# Minibinder swaps against a MarR family regulator

The binder covered a mostly helical surface of the target, a MarR family winged helix-turn-helix transcriptional regulator from Mucilaginibacter. Nonpolar side chains filled the middle of this surface, with charged residues and exposed loop backbone around them. All structures and outcomes here were computed, and none rests on a binding measurement.

Target sequence: MDNSKIAADLRMVISKIYKKLSKEMQSSNNLSLTEIITLSHLYNQQTHTPSELAVLLKVKTQSMSEVLVRLQKLHLIQKNPAEDDKRKTAITLTSNGRQLVEQTRQERDEWLINAIKQQLDEDEKKLLAKAVLLIEKIAEQQK

Starting binder (69 residues): SLAGDSDAERIERLYDEAESIFVHGGTLDQAFEVLEELQDIDPNDPLVKDAKDMIESHPEQLFNVFIGN

In silico complex, binder last:
Amino acid sequence: MDNSKIAADLRMVISKIYKKLSKEMQSSNNLSLTEIITLSHLYNQQTHTPSELAVLLKVKTQSMSEVLVRLQKLHLIQKNPAEDDKRKTAITLTSNGRQLVEQTRQERDEWLINAIKQQLDEDEKKLLAKAVLLIEKIAEQQK
Amino acid sequence: SLAGDSDAERIERLYDEAESIFVHGGTLDQAFEVLEELQDIDPNDPLVKDAKDMIESHPEQLFNVFIGN
Repeated sequence: MDNSKIAADLRMVISKIYKKLSKEMQSSNNLSLTEIITLSHLYNQQTHTPSELAVLLKVKTQSMSEVLVRLQKLHLIQKNPAEDDKRKTAITLTSNGRQLVEQTRQERDEWLINAIKQQLDEDEKKLLAKAVLLIEKIAEQQK
Repeated sequence: SLAGDSDAERIERLYDEAESIFVHGGTLDQAFEVLEELQDIDPNDPLVKDAKDMIESHPEQLFNVFIGN
């Protein structure tokens, strides 16, 4: 078995899975990738400034402002003066925004569960479970 | 102009296109296609490296942030 072929095939399969997951998340919520990721950061850390989000998302400050305007119009975020400096803007999720992130995570997991159920028999599921452990070993490799 | 765009001008336009894909509802497939085009021009250009970092960080961010408890 050729290691170069295994590496190429693994890279392509990982890329394919990522692309399917991102497409599923976009279609279920009608949100851009930047919008989805912004909501996810606010879910994990309750508050961010717009400039912090622009750095995290690796987008221009003006692009981040446009994203935040759209998310606010959708009632998914709110803007408040920051507690440590009322001249700064703090961005937080609304209850609708928090609920959307939680629903999106549930739908992602359901998509994976259903794909496994529909495509794999019991022996194939066992093989996949072992393959996941091998992929984890590769991912934990020290440089 | 009779002269075509320089590589630097093409790289700048493609970088802006990649960012717009993420901001305005494009797909990850579209973003990776733009990255491939950027890398075909000059994979060592600082802006091409920045685009690579931007585009490749989104799958990681989606995976890490949406996998959480």

Binder helix 1 set D16 and E19 beside target K60, and its end hydrogen-bonded to target S32, L33 and T34. Binder helix 3 ran from target K58 across I37 toward Y18, M25 and R108. Each variant was made from the working design, the best so far, and compared with it. Swaps always refer to the binder.

## E19K and V23K

With E19K and V23K in helix 1, predicted binding was weaker, and the complex could not be placed reliably. Binder E19 had hydrogen-bonded to target S63 and the K60 backbone, while binder V23 lay against target V67. The new lysines may have been repelled by target K60 and R70. Both were dropped.

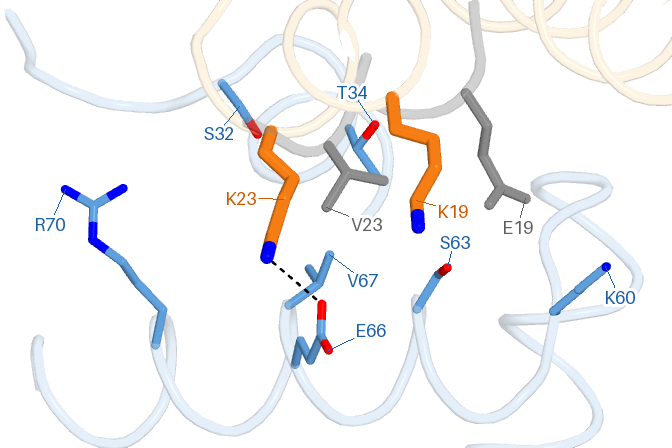
Binder swaps E19K and V23K near target K60, S63, V67 and R70, with old side chains in gray, new ones in orange and target residues in blue. Each close-up shows one of several predicted models, with close polar atoms joined by dashes; only those that persist from model to model count as bonds in the text.

## M54E and Q61L

The helix 3 pair M54E and Q61L weakened predicted binding and left the pose uncertain. Binder M54 had only grazed target K58, but binder Q61 had rested on target I37 and hydrogen-bonded to H41 and the L56 backbone. A leucine side chain cannot form those bonds, a plausible cost, although neither swap was tested alone.

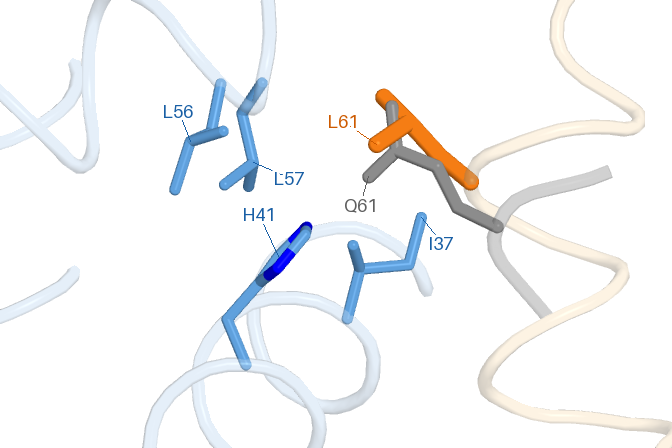
Binder Q61L with target I37, H41, L56 and L57.

## G26Y

G26Y, in the loop after helix 1, left predicted binding about the same. The tyrosine kept glycine's backbone hydrogen bond to target Q26 and added packing on target L31 and S32. Nearby backbone bonds rearranged and binder D29 lost its salt bridge to target K19, so gains and losses may have cancelled. Glycine stayed.

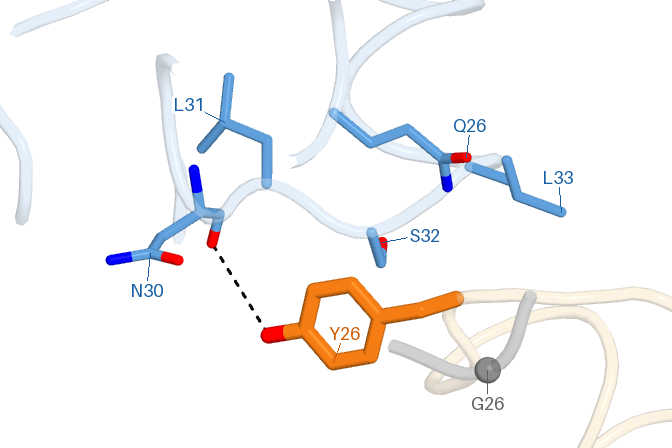
Binder G26Y beside target Q26, L31, S32 and L33.

## N69W

Predicted binding barely moved with N69W at the binder's C-terminus. A backbone hydrogen bond to target R105 gave way to packing on target S40, V101 and R105 and a hydrogen bond to S40. Contacts from a flexible chain end may be worth little, and the swap was not kept.

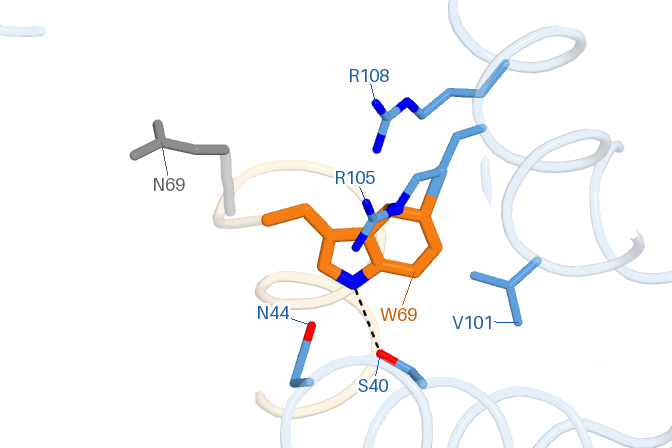
Binder N69W near target S40, V101 and R105, with the old binder laid onto the new pose.

## F22L and I67Y

F22L in helix 1 and I67Y in helix 3 made predicted binding much stronger. Binder L22 gave up the ring's packing on target L33 but kept the backbone bonds to L33 and T34. Binder H58 now packed on target L33 and hydrogen-bonded to T34, suggesting that the smaller leucine let helix 3 settle closer. Binder Y67, like the isoleucine, made only glancing contact. The credit could not be divided, and both swaps entered the working design.

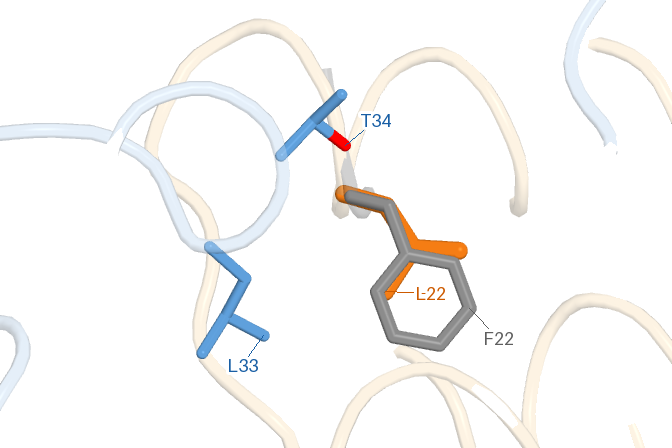
Binder F22L next to target L33 and T34.

## V23F and D53E

Predicted binding was much weaker with V23F and D53E, and no dependable pose emerged. Binder V23 had fitted against target T34 and V67, where a ring may be too bulky. In helix 3, binder D53 had formed a salt bridge with target K58; glutamate keeps the charge but changes its reach. Either swap could have been responsible.

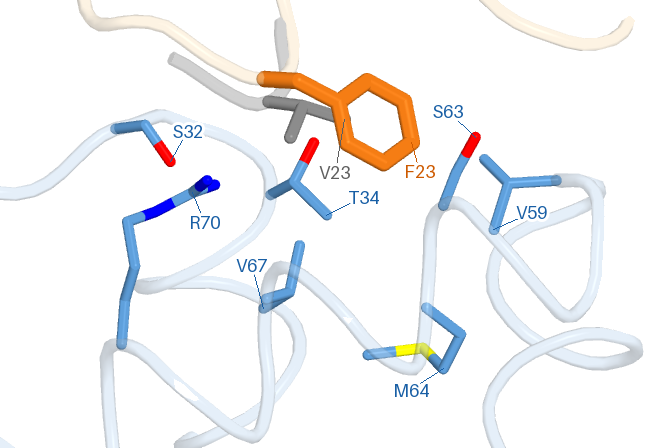
Binder V23F among target S32, T34, V59 and V67.

## V23T and G26Y

Combining V23T with G26Y brought a large drop in predicted binding. Binder T23 kept valine's contacts, and binder Y26 lay on target N30, L31 and S32 but lost the bond to Q26. Binder L22 also lost its backbone bond to target L33, and binder H24 its bond to target E66. Threonine's hydroxyl may be a poor partner for target V67. However, G26Y had been neutral only before F22L and I67Y, so it could not be cleared of blame.

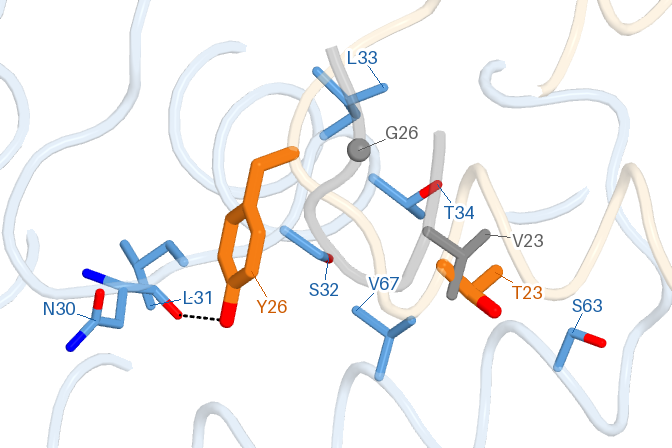
Binder V23T and G26Y with target N30, L31, S32, T34 and V67.

## E60W and F63M

E60W with F63M, both in helix 3, gave weaker predicted binding. Binder W60 only brushed target Y18, to which the E60 backbone had hydrogen-bonded. Binder M63 still met target Y18 but lost phenylalanine's contact with L21. A flat ring may cover this nonpolar patch better than flexible methionine does. Neither swap was kept.

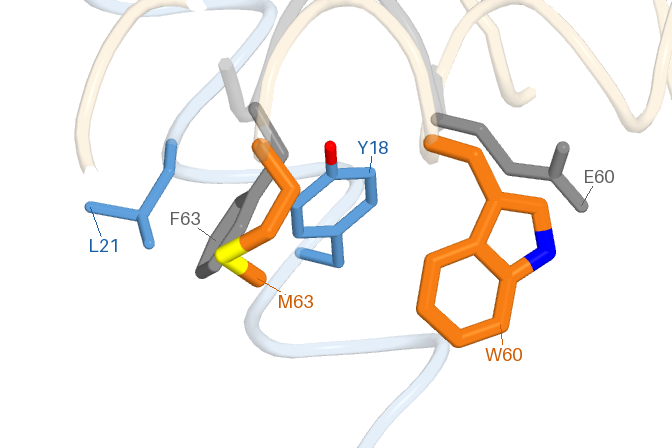
Binder E60W and F63M facing target Y18 and L21.

## P59W

P59W in helix 3 strengthened predicted binding. Like proline, the tryptophan packed on target Y18 and hydrogen-bonded to it through the backbone. Binder V65 gained packing on target M25 and I37, while binder L62 lost M25. A broader ring against Y18 may have helped, though the contacts alone did not settle the cause. W59 joined the working design.

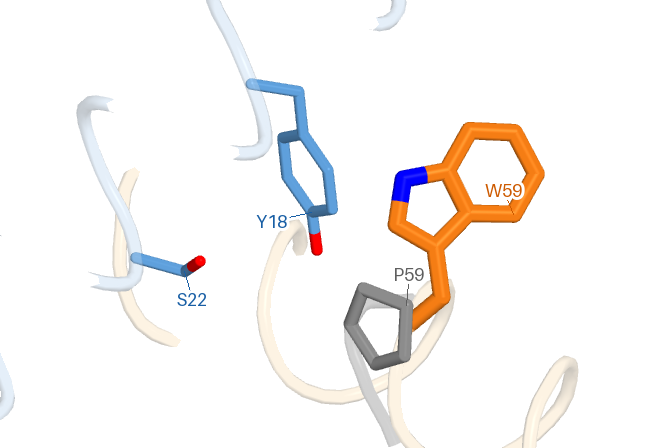
Binder P59W with target Y18 and S22.

## L22Q and L62Q

L22Q and L62Q left predicted binding far weaker. Binder Q22 retained most of the backbone bonds at the end of helix 1. In helix 3, binder L62 had packed on target S22, L33 and I37, whereas Q62 met M25 and L33, and neighboring binder V65 and F66 lost some packing. Placing polar amides in nonpolar surroundings was probably costly, and both leucines stayed.

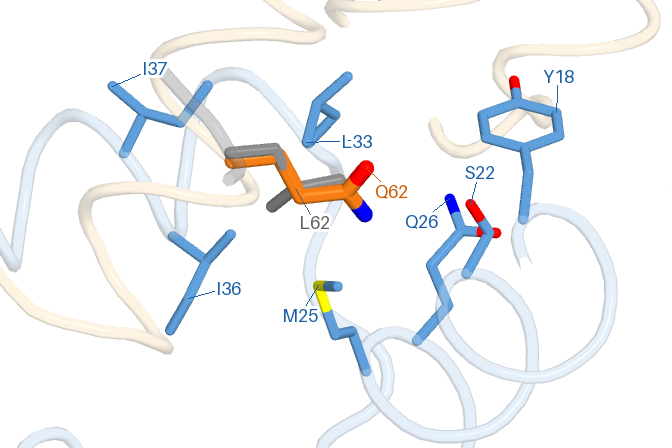
Binder L62Q among target S22, M25, L33, I36 and I37.

## F66Y

F66Y in helix 3 made little difference to predicted binding. The ring stayed on target M25 but traded L21, S22 and R108 for T104, and the added hydroxyl found no hydrogen-bond partner on the target. The working design was unchanged.

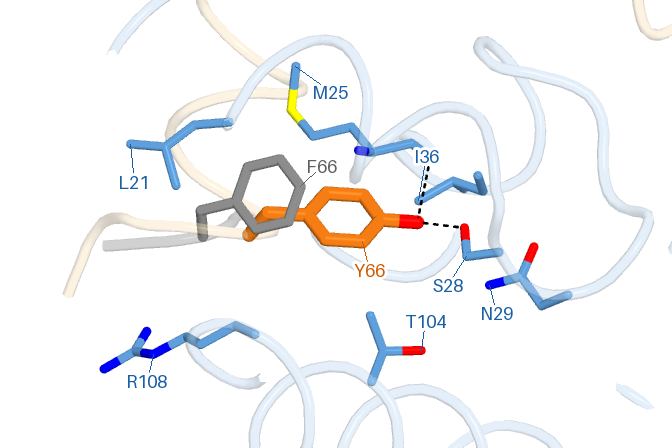
Binder F66Y near target L21, M25, T104 and R108.

## E19L and H58K

With E19L and H58K, predicted binding fell sharply. Binder L19 lost glutamate's hydrogen bonds to target K60 and S63, and the salt bridge from binder D16 to target K60 went too. Binder K58 reached the backbone of target L57 but gave up histidine's packing on L33 and bond to T34. Polar anchors were disturbed in both helices, so either swap may have contributed.

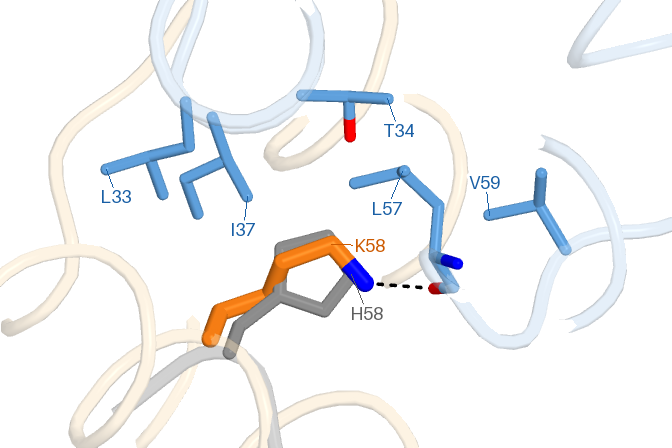
Binder H58K with target L33, T34, I37 and L57.

## G26A

After G26A, predicted binding was essentially unchanged. The alanine lost the backbone bond to target Q26 and only skimmed the surface, while binder G25 gained a backbone bond to target L33. The loop seemed able to rearrange around a methyl group, and glycine was retained.

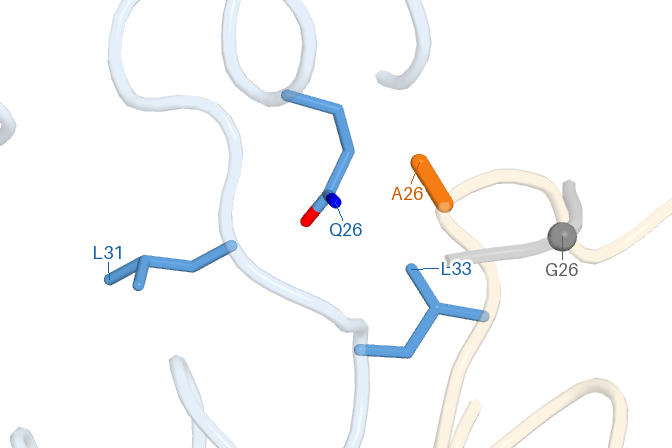
Binder G26A beside target Q26, L31 and L33.

## H24K and F66Y

H24K together with F66Y held predicted binding about level. Binder K24 lost histidine's hydrogen bond to target E66 and formed no salt bridge in its place. Binder Y66 again lay on target M25 and T104. Since F66Y alone had been neutral, the bond to target E66 probably mattered little. The pair was not adopted.

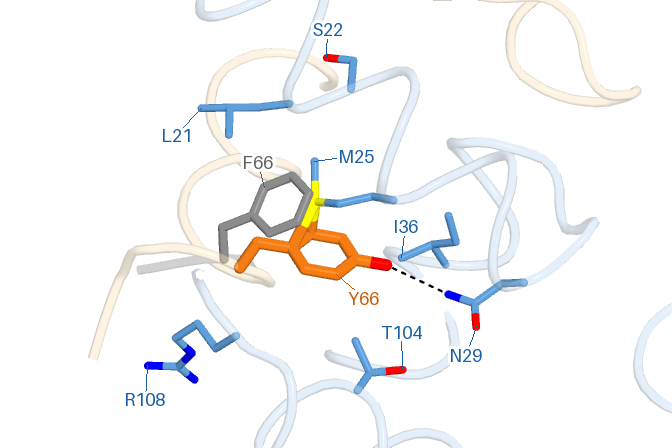
Binder F66Y with target M25, I36, T104 and R108.

## F66Y and Y67F

Predicted binding was stronger when F66Y was paired with Y67F. Binder Y67 had hardly engaged the target, but F67 packed on target I17, Y18 and L21, a patch that may suit a ring without a hydroxyl. Binder Y66 now lay on target Y18, L21, S22 and M25, while binder V65 lost packing. As F66Y alone had changed little, the gain pointed to Y67F or to the combination. Both entered the working design.

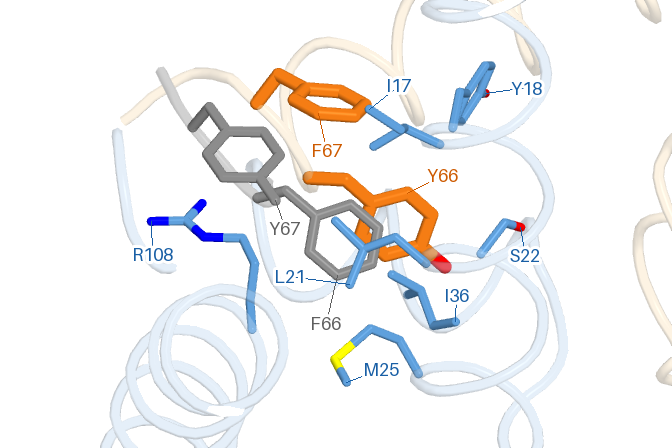
Binder F66Y and Y67F with target I17, Y18, L21, S22 and M25.

## V23E and D29Q

V23E and D29Q resulted in weaker predicted binding. Binder E23 kept valine's contacts but brought a negative charge close to target E66, and binder E19 lost its hold on target V59 and K60. In helix 2, binder D29 had only grazed target K19, and Q29 made no lasting contact. Charge repulsion was a plausible cause, though not isolated, and both swaps were discarded.

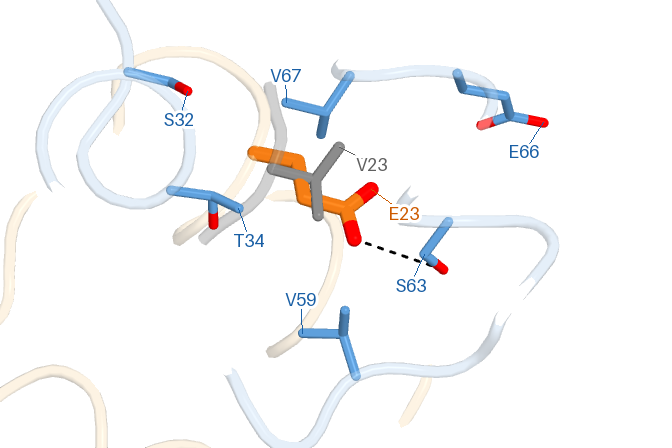
Binder V23E near target T34, V59, E66 and V67.

## The final design

The best design carried F22L, P59W, F66Y and I67F, the last reached by way of tyrosine. Its interface was modelled with confidence, and its predicted binding was much stronger than that of the starting binder.

Final sequence: SLAGDSDAERIERLYDEAESILVHGGTLDQAFEVLEELQDIDPNDPLVKDAKDMIESHWEQLFNVYFGN

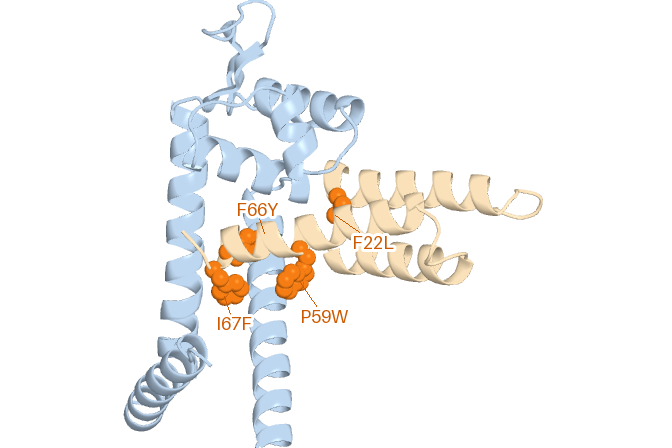
The whole final complex, with the target in pale blue, the binder in pale orange and side chains that differ from the start as orange spheres.

## What the target wants from a binder

The predictions favored aromatic side chains at binder positions 59, 63, 66 and 67, covering target I17, Y18, L21 and M25. They favored leucine at binder 62 against target L33, I36 and I37, and leucine at binder 22, whose backbone bonded to target L33 and T34. Binder 23 did best as a small nonpolar valine against target T34 and V67: every variant that made it charged, polar or bulky had weaker predicted binding.

Around this core, the favored designs kept binder D16 and E19 at target K60, binder D53 at target K58, binder H58 at target T34, and binder Q61 at target H41 and L56. The evidence on E19, V23, D53, H58, Q61, L62 and F63 came from paired swaps, so their individual importance remained uncertain.

The predictions argued against like charges near target K60 or E66, polar side chains in the nonpolar core, and leucines in place of hydrogen-bonding anchors. Added bulk at binder 26 or 69 brought no predicted benefit.